# Fitting a nanobody to the charged helices of a UrcA family protein

How do you grip a surface that water likes so much? This site, on a UrcA family protein from a Xanthomonadales bacterium, is a helical face where nonpolar patches lie among acidic and basic side chains. A binder has to cover those patches while finding partners for any charges it buries.

Target sequence: MTSFRKLAACALLVPVLAMDASAQPLDPDPVVLPLEARTCNLPNAPMRVPPDADFDLLAKAKPGIAEFQQDMLAYRACLDTAGKSDSLSDGNRVALTQAYNYSVEMEERIAEQFNIAVRNYKARQEEAQD

Starting nanobody: QVQLVESGGGLVQAGGSLRLACIASGRTSSIATMAWFRQAPGKEREFVAAISLLSGKTYYGESVKGRFTISRDNAKNTVYLQMNRLKPEDTAVYFCAASKTGLILIDEPDEYDFWGQGTQVTVSS

Modelled complex:
């Protein structure tokens, strides 16, 4: 399942005078990394977990989500290292902060959807046993 | 390696308040979530509250929602549990826990990598 990934086209340098306010990236990526962080790789999203997932799907999904969270820790550590560069512009410092915050929001949303699916499964199991 | 130290437990009358603190030390930059669990004698460990150290989002067990508040300090190495309108059934050892990967199954003790020694809270009638 690739429903939440997009082909990435990142503009790593955006000069103020060259920026067209009406322009769109060719394949918009919600993450824009400055050149100092070009080696930092945002992990691919894990498999999608629907709210009515059964036990087999939940058990299959859990290790992929755990790996994604560990990869996000590594990604954010990479962004923190890039943020220590002496040559980092104010605009690029803002871009690193936005990438960091996006990674947190993405990870928390994926985890929340998994937790909702687990809660729904447990509720179905409790009703079936009544 | 991360160490967690709880403080603020004690004896309080029903209807009273206590504030617990948990101080994390060591390699704390790897922690994504901190939580409180509690265990009464003869019972299994029960989820109380959790907070994301990344976003500040909070989660509560149903038995404490509306009465307890979890919060964190700005340095993200101390977590607090404000406990209001305490009841005798809140009597337990309260444990601080921390997780490196954070947010899945936040109410499951097995998802937490580090644990404190616990602090006793006793609520008298």
């Amino acid at each position: 399942m690739t429903s939440f990934r997009k082909l990435a086209a990142c503009a790593l340098l955006v000069p103020v005078l060259a920026m067209d306010a009406s322009a769109q990236p060719l394949d918009p990526d919600p993450v824009v990394l400055p050149l100092e962080a070009r080696t930092c790789n945002l992990p691919n999203a894990p498999m999608r977990v629907p709210p009515d997932a059964d036990f087999d799907l939940l058990a299959k999904a859990k290790p992929g989500i755990a790996e994604f969270q560990q990869d996000m820790l590594a990604y954010r550590a990479c962004l923190d290292t890039a943020g220590k560069s002496d040559s980092l512009s104010d605009g690029n410092r803002v871009a690193l902060t936005q990438a960091y915050n996006y990674s947190v929001e993405m990870e928390e949303r994926i985890a929340e959807q998994f937790n909702i699916a687990v809660r729904n499964y447990k509720a179905r199991q409790e009703e079936a046993q009544d | 390696q991360v160490q967690l130290v709880e403080s603020g437990g004690g004896l309080v009358q029903a209807g009273g308040s206590l504030r617990l603190a948990c101080i994390a030390s060591g390699r704390t930059s790897s922690i994504a979530t901190m939580a409180w669990f509690r265990q009464a004698p003869g019972k299994e460990r029960e989820f109380v509250a959790a907070i994301s150290l990344l976003s500040g989002k909070t989660y509560y067990g149903e038995s404490v929602k509306g009465r307890f508040t979890i919060s964190r300090d700005n340095a993200k190495n101390t977590v607090y549990l404000q406990m209001n309108r305490l009841k005798p059934e809140d009597t337990a050892v309260y444990f601080c826990a921390a997780s490196k990967t954070g947010l899945i199954l936040i109410d499951e003790p097995d998802e937490y990598d580090f644990w404190g020694q616990g602090t006793q809270v006793t609520v008298s009638s």

Every structure and outcome here is a model's prediction, unverified by experiment. Numbering runs sequentially along each chain, with no antibody scheme.

At the start, the binder's CDR2 loop hydrogen-bonds to target E108 through S52 and S55, and pairs K57 with target E112. In CDR3, I104 and L105 cover a patch around target F114. Each step mutates the reference, the best design so far.

## Step 1: K100R

If we make K100R in CDR3, do we lose affinity? Prediction: no, affinity is kept.

Lysine only grazes target L73, and arginine grazes L73 and Q70. Binder L54 gains contact with target R76 while T101 loses its packing against Q69. Neither side chain finds a charged partner, which may explain the tie. We keep K100.

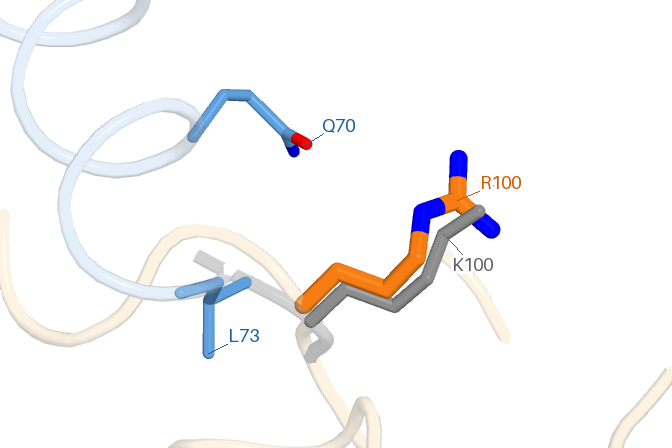
K100R beside target Q70 and L73, with the old side chain gray, the new one orange and target residues blue. These views use one predicted model apiece and draw its polar contacts as dashes; the text follows the consensus of the predictions, so the two can differ.

## Step 2: S55L

Where does S55L, in CDR2, stand relative to the reference? Prediction: behind it.

Leucine lies against target V104 and E108 but gives up serine's hydrogen bond to E108. Nonpolar contact seems a poor trade for a hydroxyl beside a carboxylate, so S55 stays.

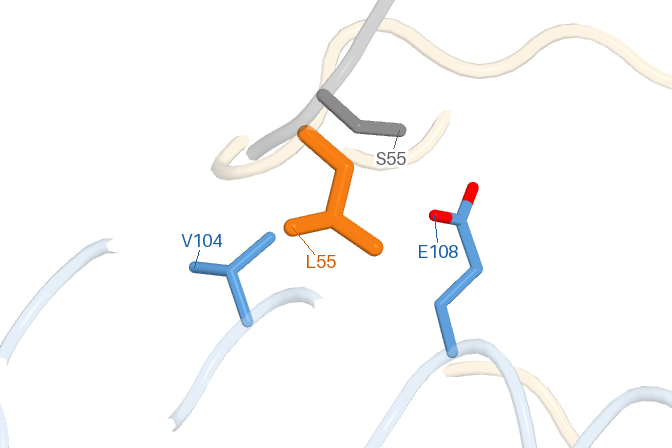
S55L with target V104 and E108.

## Step 3: G102D

Were the binder to carry G102D in CDR3, how would it fare? Prediction: likely far worse than the reference.

Glycine just brushes target Q69. With aspartate, the model cannot place the binder reliably. Repulsion from nearby target E107 and E108 is a plausible cause, and we discard the mutation.

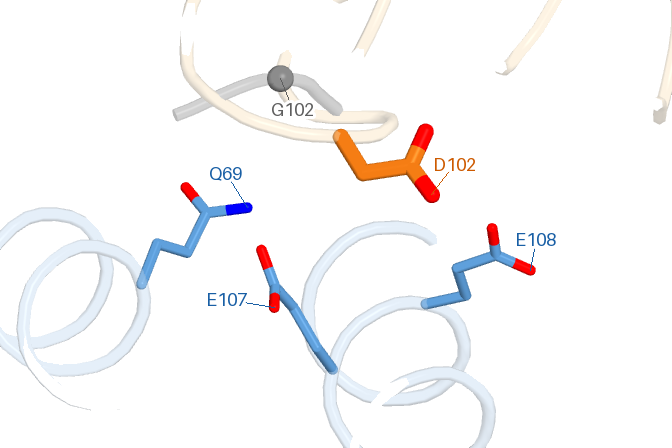
G102D with target Q69, E107 and E108.

## Step 4: T101H

Would you expect T101H in CDR3 to loosen the binder's hold? Prediction: no, the hold is about the same.

Threonine touches target Q69 and Q70 and makes a backbone hydrogen bond to Q69. Histidine keeps only the packing against Q69, so the other contacts appear dispensable. With nothing gained, T101 remains.

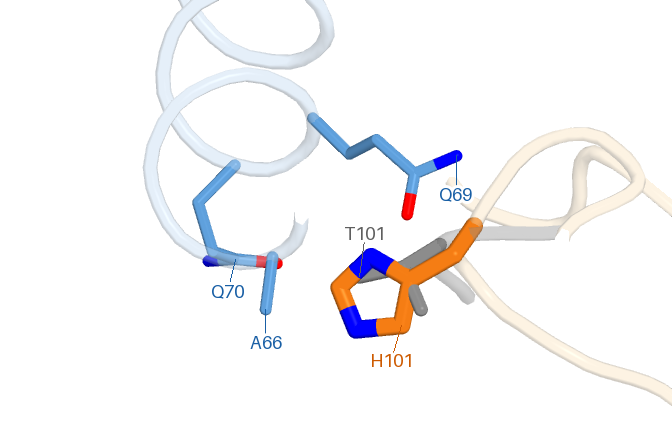
T101H with target A66, Q69 and Q70.

## Step 5: L103R

Is L103R in CDR3 a gain, a loss or neutral for binding? Prediction: a large loss.

Leucine rests against target E108 while its backbone bonds to N115. Arginine might look like a partner for that glutamate, yet no dependable pose emerges. Perhaps a long, charged side chain cannot fit here. L103 stays.

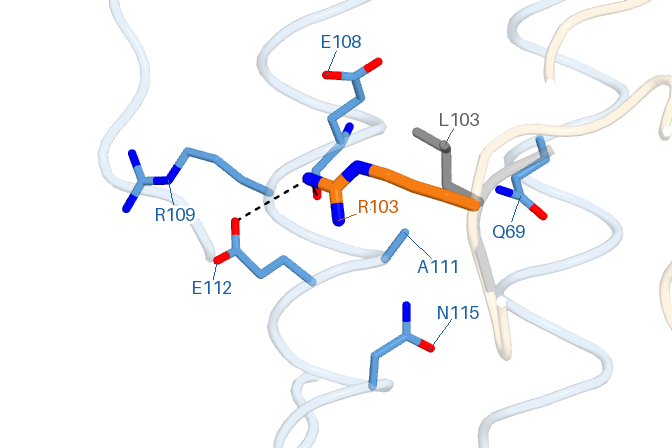
L103R with target Q69, E108, R109, A111, E112 and N115.

## Step 6: L54F

Would L54F in CDR2 tighten or loosen the grip? Prediction: loosen it.

Leucine sits against target V104. Phenylalanine keeps that contact and reaches L73 too, so the contacts alone don't explain the loss. The rigid ring may fit less comfortably, and we keep leucine.

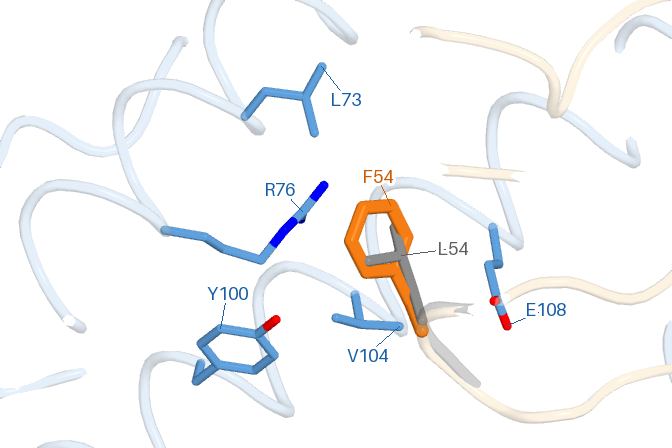
L54F with target L73, R76, Y100, V104 and E108, the old binder laid onto the new pose.

## Step 7: L103S

If we make L103S, do we lose affinity? Prediction: yes, affinity falls.

Serine loses leucine's contact with target E108 and its backbone bond to N115, only skimming Q69, A111 and N115. The binder shifts, forming backbone bonds from G102 to target Q69 and from I104 to N115, but these apparently don't compensate. A small polar residue may support the loop poorly, so L103 stays.

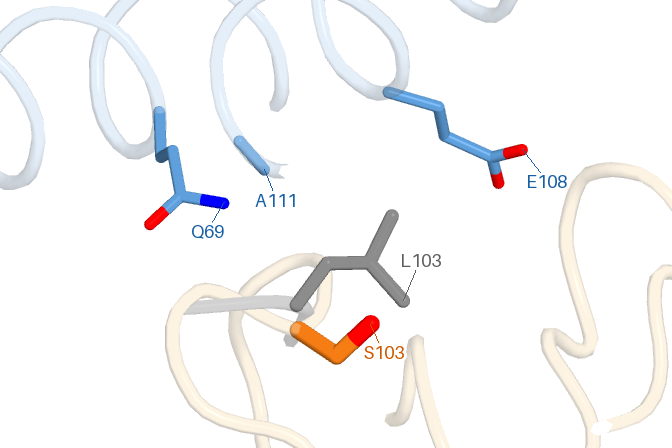
L103S with target Q69, E108 and A111.

## Step 8: S52T

Where does S52T, in CDR2, stand against the reference? Prediction: behind it.

Both residues hydrogen-bond to target E108, and binder L103 even gains contact with target E107. No lost contact accounts for the result, though threonine's extra methyl may crowd the site. We keep serine.

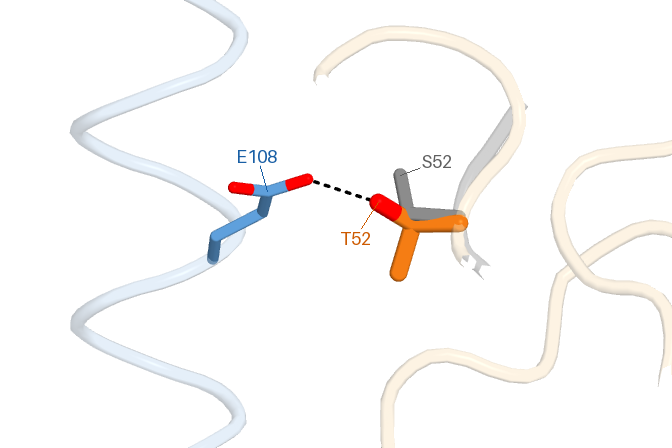
S52T with target E108.

## Step 9: G102L

How would the binder fare with G102L? Prediction: likely better than the reference.

Where glycine hardly met target Q69, leucine makes a backbone hydrogen bond to it and lies along target E107 and E108. Glutamate has a nonpolar stem, and leucine probably covers these stems without the repulsion aspartate would bring.

The pose also shifts. Binder S55 and K57 nestle against target E108 and E112, and the Y60 backbone bonds to R119. Meanwhile T101 loses packing against target Q69, and L105 against K62 and F114. G102L joins the reference.

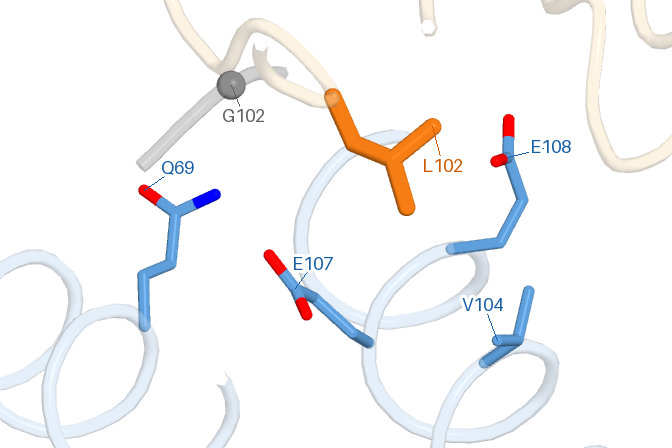
G102L with target Q69, V104, E107 and E108.

## Step 10: L103P

Would you expect L103P to loosen the hold? Prediction: no, it is essentially unchanged.

In this reference, L103 contributes a backbone bond to target N115, and proline preserves it. Binder T101 gains contact with target Q69 and L73, and L102 with A111, while the new S55, K57 and Y60 contacts from step 9 disappear. Unlike arginine and serine, proline is nonpolar, which may help, although those were tried before G102L. The reference keeps leucine.

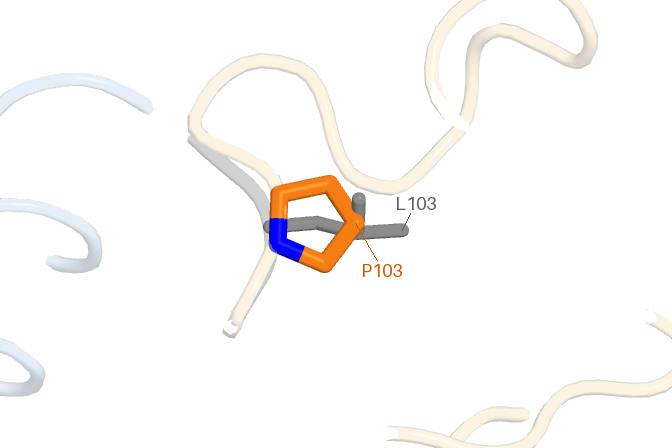
L103P, with no target residue close enough to be drawn.

## Step 11: S52N

Is S52N a gain, a loss or neutral? Prediction: a large loss.

Serine hydrogen-bonds to target E108. Asparagine could do so in principle, but the model finds no convincing complex. Together with S52T, this suggests little room for anything larger than serine, which stays.

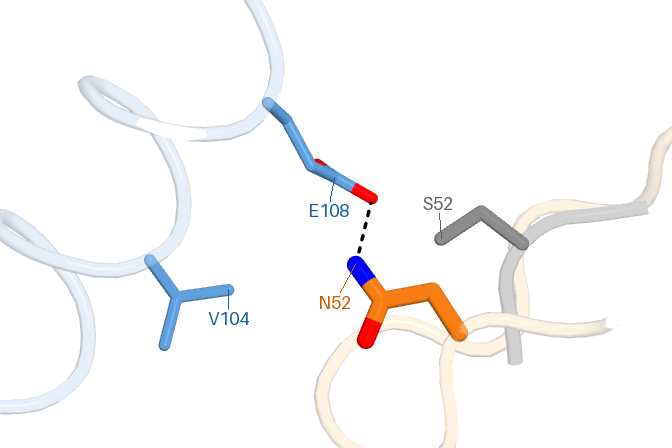
S52N with target V104 and E108.

## Step 12: S55T

Would S55T tighten or loosen the grip? Prediction: loosen it greatly.

S55 now both hydrogen-bonds to target E108 and fits closely against it. Threonine retains a hydroxyl, yet the binder's placement becomes uncertain. Since leucine also fares poorly, small size probably matters alongside hydrogen bonding. We keep S55.

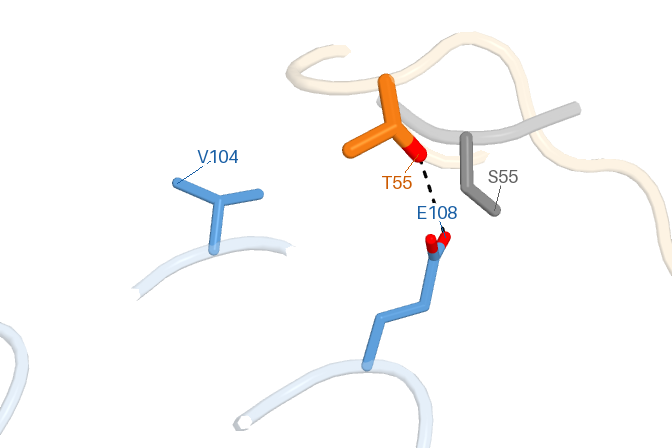
S55T with target V104 and E108.

## Step 13: D107Y

If we make D107Y in CDR3, do we lose affinity? Prediction: no, it holds about level.

Binder D107 lies against target R119 and forms salt bridges with R119 and K122. Tyrosine replaces these with packing against N115 and R119, and the binder's Y60 bond to R119 goes. The ring's surface contact may offset the lost charge pairing. D107Y is not carried forward.

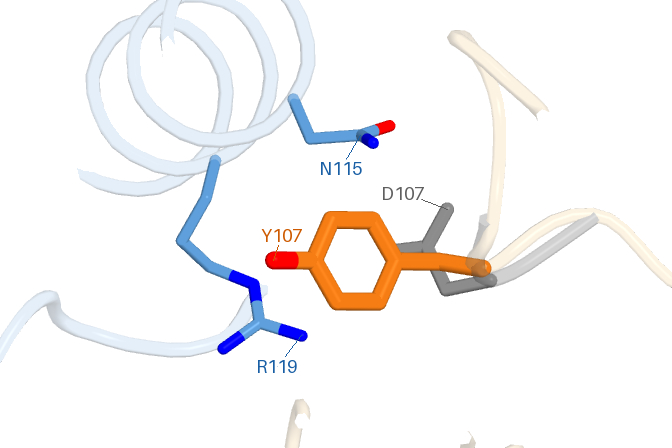
D107Y with target N115 and R119, the old binder laid onto the new pose.

## Step 14: D107E

Where does D107E stand relative to the reference? Prediction: ahead of it.

Glutamate keeps the salt bridge to target R119, but loses aspartate's packing there and its bridge to K122. Fewer contacts don't explain a gain, though the longer side chain may meet arginine with less strain. D107E enters the reference.

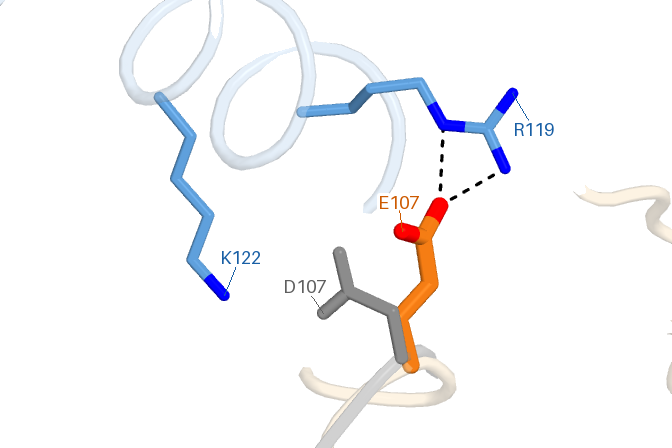
D107E with target R119 and K122.

## Step 15: Y59D

Were the binder to carry Y59D in CDR2, how would it fare? Prediction: likely better than the reference.

Tyrosine leans on target E112 and N115, whereas aspartate forms a salt bridge with R119. That arginine now has acidic partners from both loops, a likely source of the gain.

Binder L103, I104 and L105 pick up contacts with target E108, Q69 and K62, respectively. Binder I104 leaves target I65, and the backbone bonds from Y60 to R119 and from I106 to N115 are lost. We carry Y59D forward.

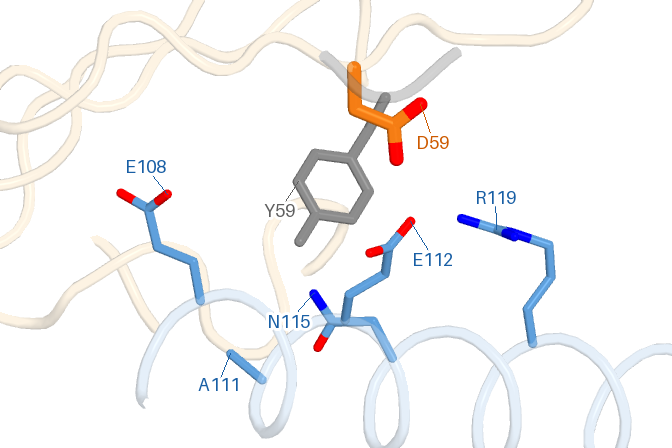
Y59D with target E108, A111, E112, N115 and R119.

## Step 16: L102I

Would you expect L102I to loosen the hold? Prediction: no, it stays about the same.

Isoleucine reproduces leucine's backbone bond to target Q69 and its contacts with target E107 and E108. Nearby, the contacts that binder residues 103 to 105 gained in step 15 vanish, while I104 meets target K62 and I65 and I106 bonds to N115 again. Either branched nonpolar shape seems to serve, and L102 remains.

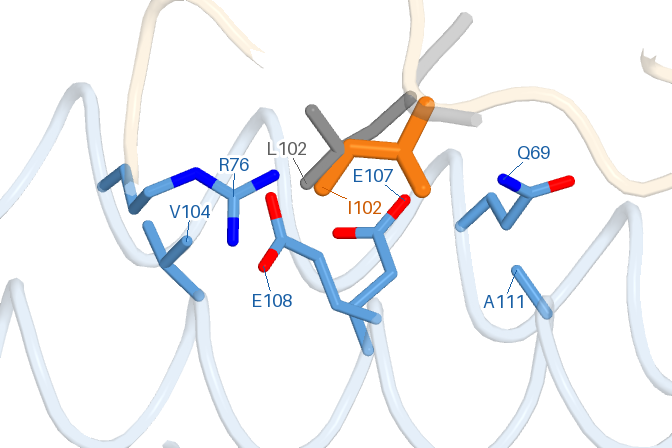
L102I with target Q69, R76, V104, E107, E108 and A111.

## Step 17: L102G

Is L102G a gain, a loss or neutral? Prediction: a large loss.

Restoring glycine removes the bond to target Q69 and the contacts with target E107 and E108, leaving this position with no lasting partner. Binder L103 also loses target E108, although I104 regains I65. Nonpolar bulk at 102 appears to matter even with D59 and E107 in the binder, so leucine stays.

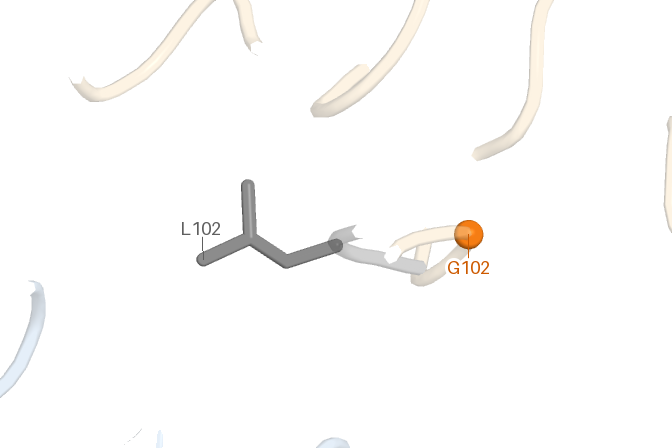
L102G, with the old binder laid onto the new pose and no target residue close enough to be drawn.

## Step 18: L54F

Would L54F tighten or loosen the grip of the current reference? Prediction: loosen it greatly.

Phenylalanine touches target V104 as leucine does, this time without reaching L73, and binder I104 gains contact with I65. Again the contacts don't explain the loss, but poor results in both backgrounds suggest that the ring is ill suited here. We keep L54.

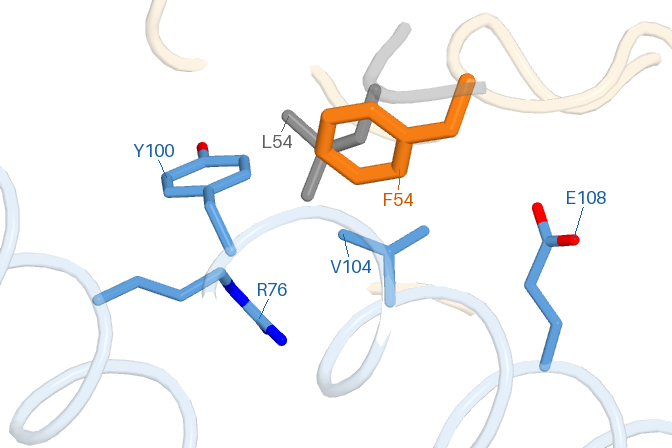
L54F with target R76, Y100, V104 and E108.

## What this target wants

The best design is the reference from step 15, carrying Y59D, G102L and D107E. It is predicted to bind far better than the start, with a confidently modelled interface.

Final nanobody: QVQLVESGGGLVQAGGSLRLACIASGRTSSIATMAWFRQAPGKEREFVAAISLLSGKTDYGESVKGRFTISRDNAKNTVYLQMNRLKPEDTAVYFCAASKTLLILIEEPDEYDFWGQGTQVTVSS

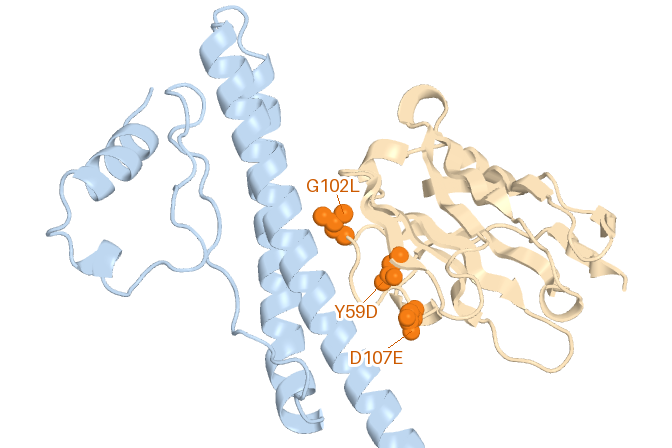
The final complex, with the target pale blue, the binder pale orange and side chains that differ from the start as orange spheres.

The predictions favor serines at binder positions 52 and 55 to hydrogen-bond with target E108, and leucine at 54 against V104. Every larger residue tried at these positions weakens predicted binding, even threonine in place of serine.

In CDR3, they favor leucine or isoleucine at 102, lying along target E107 and E108 with a backbone bond to Q69. Avoid glycine and aspartate there. Position 103 accepts leucine or proline, each bonding to target N115 through the backbone, while serine and arginine fare poorly. Binder I104 and L105 cover target A111, F114 and V118, although neither is mutated to test its importance. The swaps tried at 100 and 101 make little difference.

Around these contacts, the predictions favor matched charges, especially binder D59 and E107 facing target R119. Binder K57 with target E112, and binder E108 with target K122, complete the modelled pairing.